Minibinder variants against a mannose-1-phosphate guanyltransferase C-terminal domain-containing protein

A loop tryptophan, set among leucines and isoleucines, was the most distinctive residue of the target site. The target was a mannose-1-phosphate guanyltransferase C-terminal domain-containing protein from seed plants (Spermatophyta), and the binder was a helical protein of 84 residues. All structures and outcomes here came from computation, not measurement.

Target sequence: MDFWEQIKTPGMSLKCSGLYLAQFRYTSPDLLAGGDGTKSASIVGDVYVHPSAKVHPTAKIGPNVSISANVRIGAGVRLIGCIILDDVEVQENAVVINSIVGWKSSIGKWSRVQADGDYNAKLGITILGEAVIVEDEVVVVNSIVLPNKTLNVSVQDEIIL

Starting binder: GLSEPERVRQRLEKLSDDELEEAIKKIGDFVIKFQQEIIRVIREAGGMSPLVENTLAKNAFAVMIFSIMRGVLLEVRAEIRARQ

Predicted structure:
Amino acid sequence: MDFWEQIKTPGMSLKCSGLYLAQFRYTSPDLLAGGDGTKSASIVGDVYVHPSAKVHPTAKIGPNVSISANVRIGAGVRLIGCIILDDVEVQENAVVINSIVGWKSSIGKWSRVQADGDYNAKLGITILGEAVIVEDEVVVVNSIVLPNKTLNVSVQDEIIL
Amino acid sequence: GLSEPERVRQRLEKLSDDELEEAIKKIGDFVIKFQQEIIRVIREAGGMSPLVENTLAKNAFAVMIFSIMRGVLLEVRAEIRARQ
Repeated sequence: MDFWEQIKTPGMSLKCSGLYLAQFRYTSPDLLAGGDGTKSASIVGDVYVHPSAKVHPTAKIGPNVSISANVRIGAGVRLIGCIILDDVEVQENAVVINSIVGWKSSIGKWSRVQADGDYNAKLGITILGEAVIVEDEVVVVNSIVLPNKTLNVSVQDEIIL
Repeated sequence: GLSEPERVRQRLEKLSDDELEEAIKKIGDFVIKFQQEIIRVIREAGGMSPLVENTLAKNAFAVMIFSIMRGVLLEVRAEIRARQ
């Protein structure tokens, strides 16, 4: 099996569809740990937000999002199907879809980090390594980016070493 | 792009010995961080739930992808050393 065939395994798709047993639609509002009674990012479906994360009230989060410790989510951000690891900043109006954003990474304003979600044609996921900087307005699609990289131009279907 | 294995391999073959070794090390360390993240999620979740399972699945998928990438880099290193 060549490199691309190994990467396009159905494991993620199978786990998401086969292991998503109960529809736990009840977890969202109580898990928004913005920490005050006036919070509220708009929450759709299953979302986990670490108590130390700061999520702007105008952000829209979910479904299937996990936000880790010391994460900052800016105004107008949209997150769908993604894991945001510790100490990440997602700046205003950025969009993150079907991606893993590695520890300490920064996602610039109006940028887009996404995968198509079509596992049959592409990776189906974008993965950013630790301490990756996606500059403002940069678009990252179906790509794997190793740690400590700065993306100042848009990329698609790439492995950035 | 990702659909062109030869283009990726050609890029990898242009790496210096030091760059290749650094990439191999970085990827190995990153795999360990994702494995540690899996352990941390299991420890802190206090139980299995659909959201926890989905989070673990994504981290496990990352482990798999980076492990495969490391394997490819090791093959490139072996080929370079065989030419010397």

Each variant was made from, and compared with, the best design so far, called the reference. The first reference was the starting binder, which could not be placed reliably on the target. Residues are the binder's unless identified as the target's.

A62->L, in helix 3, was predicted to bind more weakly than the start. Leucine added hydrophobic bulk where there had been only a methyl group, but neither design had a dependable placement, so contacts could not explain the loss.

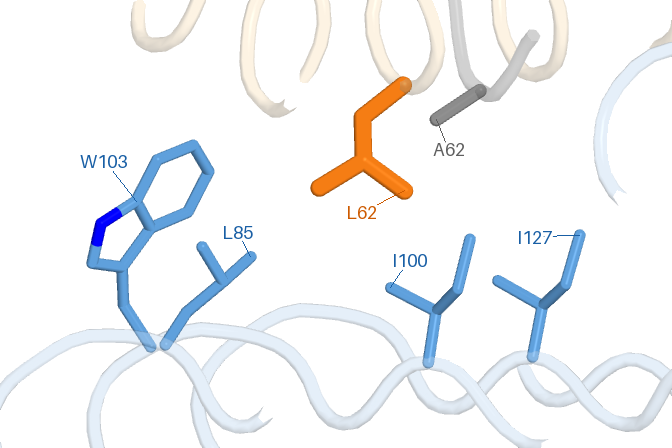
A62->L is shown with target L85, I100, W103 and I127, the old side chain in gray, the new one in orange and target residues in blue. Only one of the repeated predictions is pictured each time, with dashes for its possible hydrogen bonds; some don't hold up in repeat predictions, and the text doesn't count them.

E4->Y/L51->Y came out behind in the prediction. Aromatic rings replaced an acid in helix 1 and an aliphatic side chain in helix 3. The binding arrangement stayed uncertain, and neither replacement could be blamed separately.

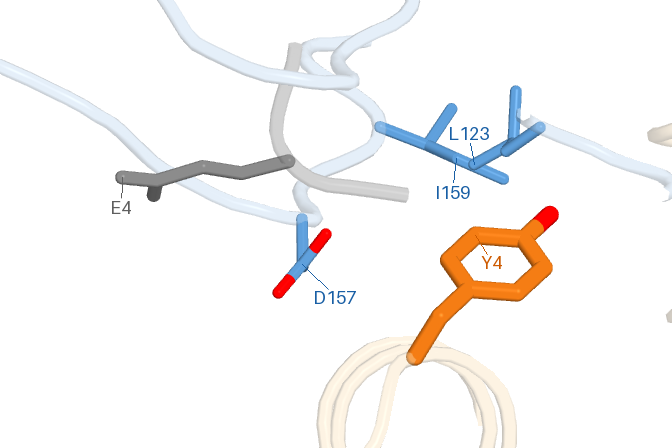
E4->Y is shown with target L123, D157 and I159, the old binder laid onto the new pose.

E53->Y was expected to hurt. It exchanged a negative charge on helix 3 for a large ring, again without a pose firm enough to interpret. The start remained the reference.

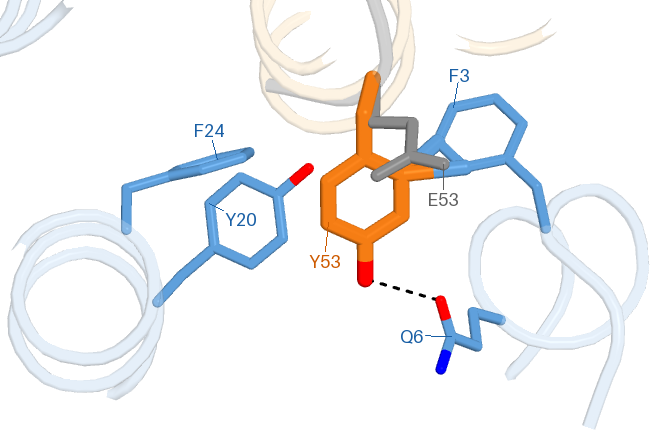
E53->Y appears with target F3, Q6, Y20 and F24, the old binder overlaid on the new pose.

F61->Y, also in helix 3, was predicted to bind more tightly and became the reference. The binder now had a defined pose, with Y61 lying against target L14 and I125 and hydrogen bonding to the backbone of target L123. Tyrosine differs from phenylalanine only by a hydroxyl, so that bond plausibly helped fix the helix in place.

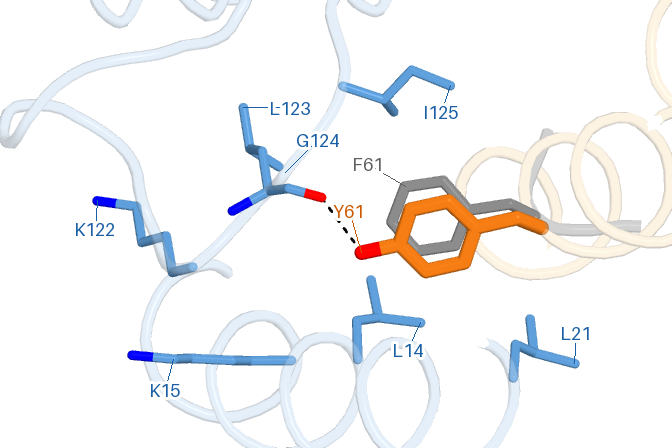
F61->Y is shown with target L14, L123 and I125, the old binder laid onto the new pose.

Y61->K came out far ahead in the prediction and was carried forward. Lysine gave up the ring's contact with target L14, kept the bond to the target L123 backbone and the contact with target I125, and added a salt bridge to target D118. A flexible hydrocarbon stem ending in a charged donor seemed well suited to this mixed surface. The binder also shifted, bringing I27, V31 and F34 onto target W4, F3 and L85, respectively, so the salt bridge may have been only part of the gain.

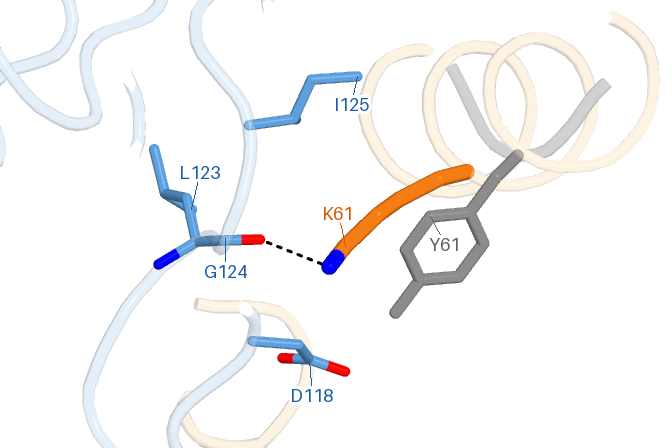
Y61->K appears with target D118, L123, G124 and I125, the old binder overlaid on the new pose.

L51->R was predicted to be severely damaging. From helix 3, leucine had nestled against target V47, Y48, N64 and V65, whereas arginine retained only target Y48. A long, charged side chain probably fitted this largely nonpolar patch poorly. The pose moved too, and helix 2 lost contacts with target F3 and W4.

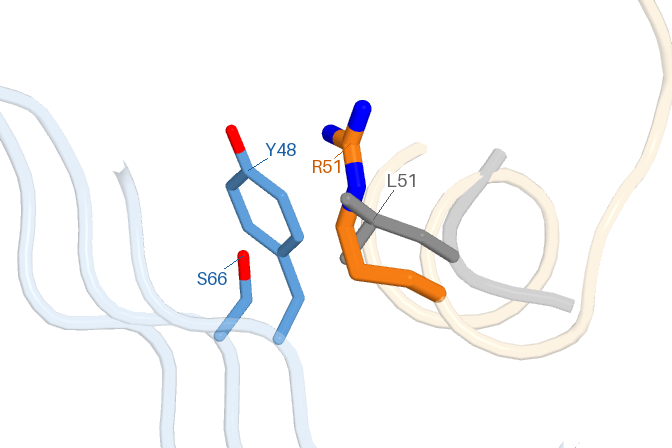
L51->R is shown with target Y48 and S66, the old binder laid onto the new pose.

With K26->M in helix 2, the binder was predicted to bind much more weakly. Lysine had rested on target L146 and hydrogen bonded to the backbone of target P147, despite the nearby positive charge of target K149. Methionine removed that repulsion but could not donate the bond, and simply leaned on target P147. The loss may have reflected both this and a shift that pulled L15, I27 and V31 off target L161, W4 and F3.

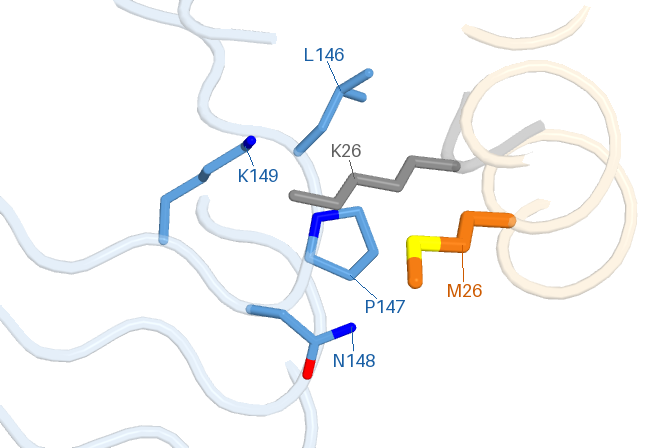
K26->M is shown beside target L146, P147, N148 and K149.

K26->Q/S67->L fell behind the reference in the prediction. Glutamine contacted target P147 without lysine's backbone bond. In helix 3, S67 had grazed target W4 and K8, while leucine found no lasting partner. Helix 2 again lost contacts with target F3 and W4 as the pose changed, but the cost could not be divided between the replacements.

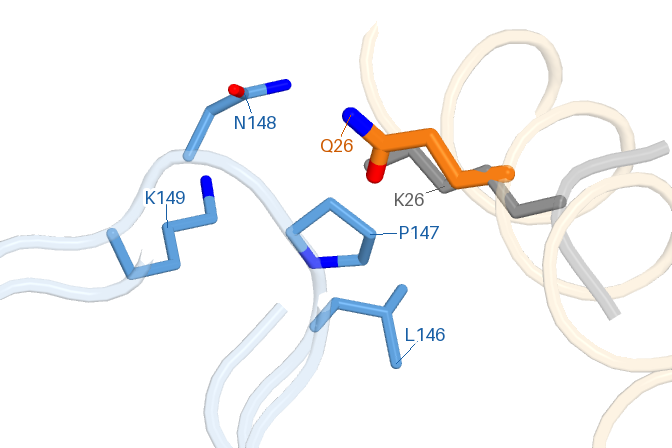
K26->Q is shown beside target L146, P147, N148 and K149.

A23->F/K61->L was expected to hurt badly. In helix 2, alanine's faint contact with target L146 gave way to phenylalanine against target L161. Leucine at 61 reached target L14 but lost the salt bridge to target D118, the bond to target L123 and the contact with target I125. Losing those polar interactions was a likely cause, although the second replacement and a changed pose left that unproven.

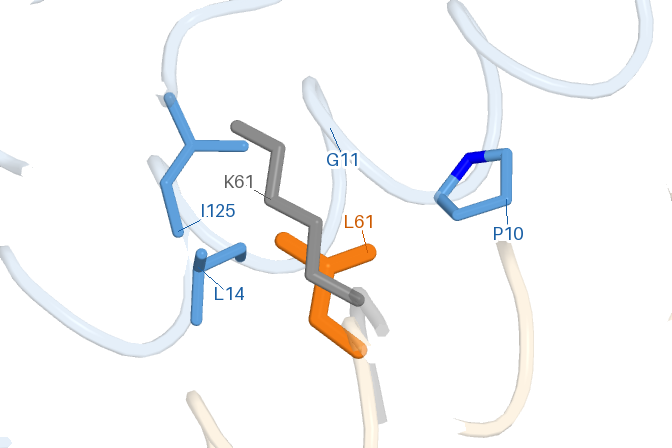
K61->L appears with target P10, G11, L14 and I125, the old binder overlaid on the new pose.

M48->Y came out far behind in the prediction. Methionine, in the loop between helices 2 and 3, had lain against target Y26, and with tyrosine the binder could no longer be placed with confidence. A rigid ring may have been hard to accommodate where a flexible chain had fitted, but there were no reliable new contacts to check this against.

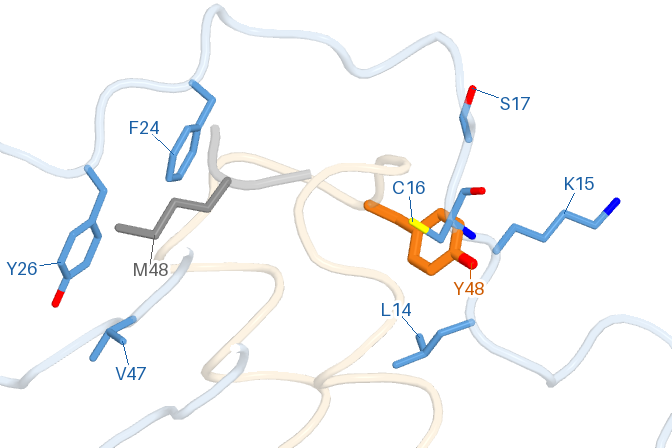
M48->Y is shown with target F24, Y26 and V47, the variant laid onto the earlier design's pose.

K26->Q/F30->L was predicted to be advantageous, and both replacements entered the reference. Q26 again touched target P147 without the backbone bond or the like-charge pairing with target K149. F30 had spanned target W103, G129 and P147, while the smaller leucine kept target P147. The binder resettled: helix 2 left target F3 and W4, and P5, E37 and I38 met target W4, L85 and Y20, respectively. Since glutamine had fared worse when paired with S67->L, the smaller residue at 30 may have allowed a better seating, but it was never tested alone.

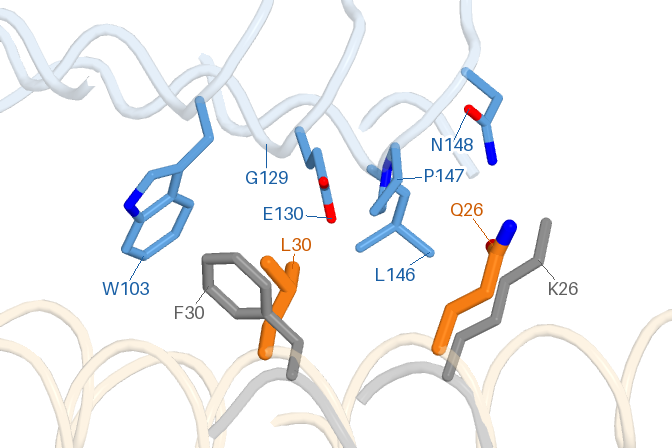
K26->Q/F30->L appears with target W103, G129, L146 and P147, the old binder overlaid on the new pose.

E44->N/F66->L was predicted to be tolerated, with no clear gain, and was not kept. Position 44 in helix 2 lost its contact with target L31. In helix 3, F66 had covered target I127 and I144, whereas leucine only brushed the latter. New contacts from F34 to target I127 and from M69 to target I159 may have compensated.

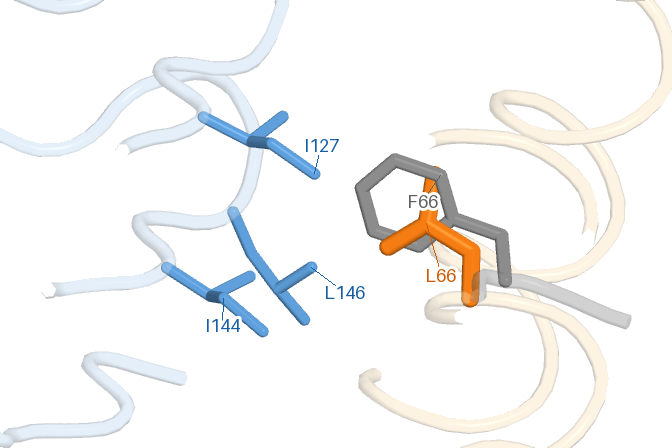
F66->L is shown with target I127, I144 and L146.

L30->W/G46->S was predicted to bind far more weakly. Tryptophan spread beyond leucine's contact with target P147 onto target I127, L128, G129 and L146. In the loop, glycine's backbone hydrogen bond to the backbone of target S28 disappeared, and serine only skimmed target R25 and T27. The large ring may have crowded the interface, or the loop may have needed glycine's conformational freedom. Either way, broader contact at 30 did not secure a better prediction.

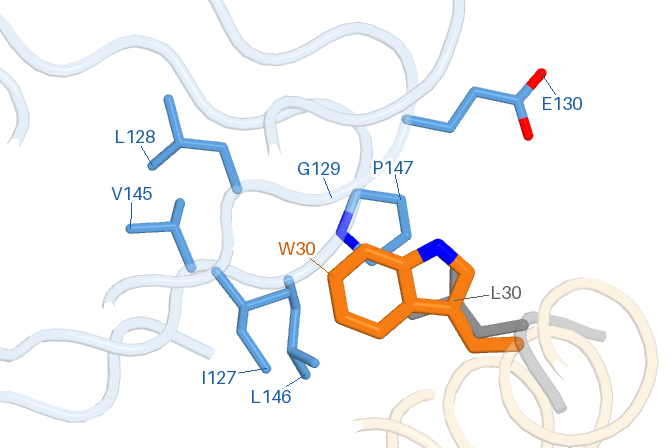
L30->W is shown with target I127, L128, G129, L146 and P147.

E4->I came out level with the reference in the prediction and was set aside. Glutamate in helix 1 had lain against target W4, while isoleucine had no consistent contact. In the shifted pose P5 also left target W4, but R7 gained a salt bridge to target E158 and a bond to the target D157 backbone, possibly an even trade.

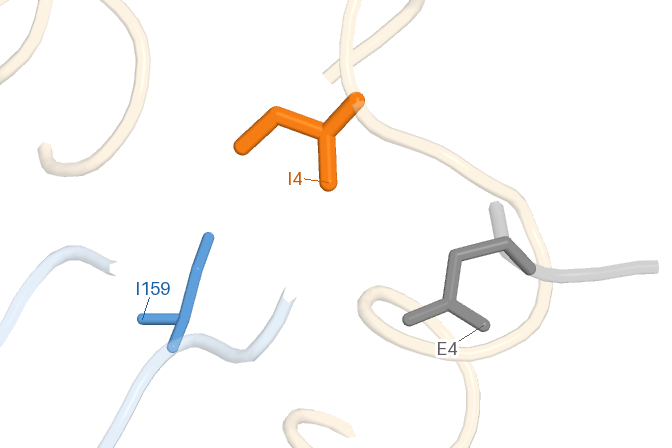
E4->I appears with target I159, the old binder laid onto the new pose.

P50->D left predicted binding about the same, and the reference stood. Proline, near the beginning of helix 3, had made only marginal contact with target D46. Aspartate put a like charge beside that residue, and contacts with target Y20, L21 and F24 were lost elsewhere. The contacts did not explain why this cost so little.

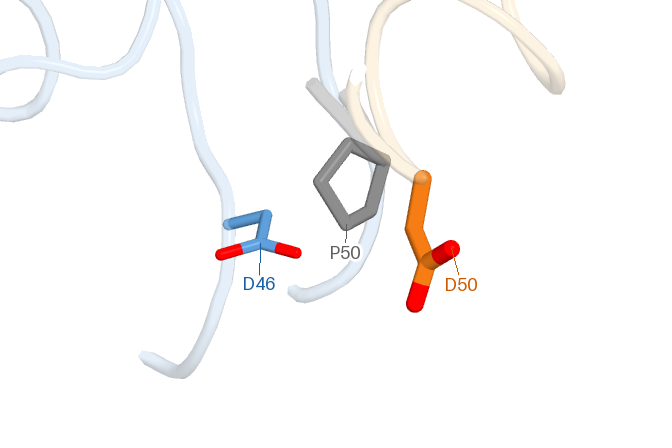
P50->D is shown beside target D46.

M64->N was expected neither to help nor to hurt, and was not adopted. Both side chains reached from helix 3 to target M12, which suggested that this contact did not require a long hydrophobic residue. I42 lost its contact with target F24 at no evident cost.

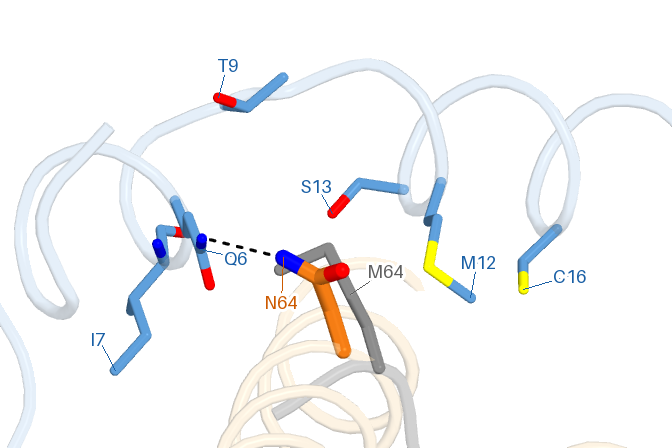
M64->N is shown with target Q6, I7, M12 and C16.

A45->S was predicted to be tolerated but did not displace the reference. The loop alanine had lightly touched target T27, S28 and L31, and serine made no persistent contact. The methyl group had probably contributed little.

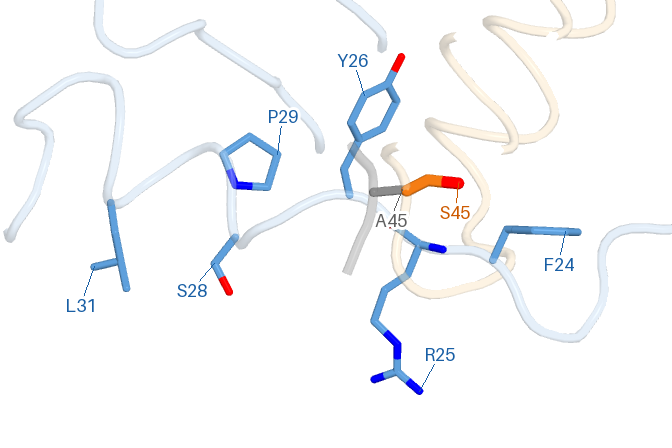
A45->S is shown with target R25, Y26, S28 and L31.

L12->A, in helix 1, was predicted to bind more tightly and became the reference. Leucine had pressed against target L161, which alanine scarcely reached. As the pose adjusted, R11 took up contact with target L161, while I68 and M69 lost target Q6 and F3. Removing bulk may have let helix 1 settle more favorably, although the contacts alone did not establish why.

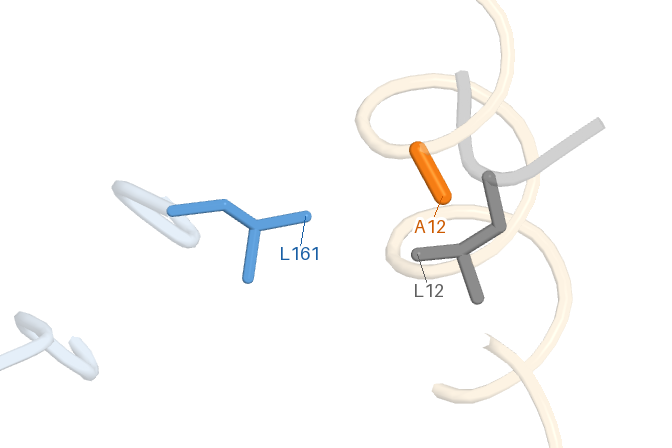
L12->A is shown beside target L161.

That variant was the best overall. It carried L12->A/K26->Q/F30->L/F61->K, had a confidently modelled interface and came out far ahead of the start in the prediction.

Final binder: GLSEPERVRQRAEKLSDDELEEAIKQIGDLVIKFQQEIIRVIREAGGMSPLVENTLAKNAKAVMIFSIMRGVLLEVRAEIRARQ

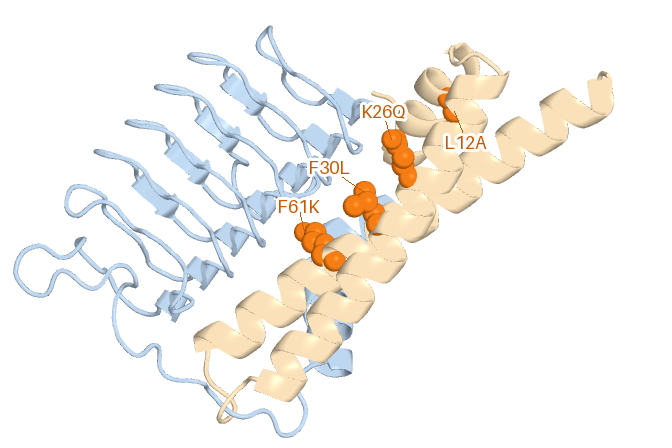
The whole final complex is shown with the target in pale blue, the binder in pale orange and side chains that differ from the start as orange spheres.

The predictions favored a binder that covered the target's hydrophobic strands and adjoining loops with nonpolar side chains. In helix 3, L51 lay against target Y26, V47 and Y48, V52 against target F24 and Y26, and F66 against target I127, I144 and L146. From helix 2, F34 met target L85, I100 and the loop tryptophan, W103, while E4, P5 and I68 gathered at target W4. Salt bridges ran from R11 to target E158 and from K33 to target E130, although neither was tested by replacement.

At 61 the predictions favored a long side chain able to lie along target I125 and donate a hydrogen bond to the target L123 backbone, with lysine ahead of tyrosine. Those contacts persisted in the final model, whereas the salt bridge to target D118 was no longer evident. They also favored a small residue at 12, leucine at 30 together with glutamine at 26, and retention of M48 and L51. Positions 4, 44, 45, 50, 64 and 66 each accepted a replacement with little change. The choices predicted to be most damaging were arginine at 51, tyrosine at 48, methionine at 26, leucine at 61 paired with phenylalanine at 23, and tryptophan at 30 paired with serine in place of the loop glycine at 46.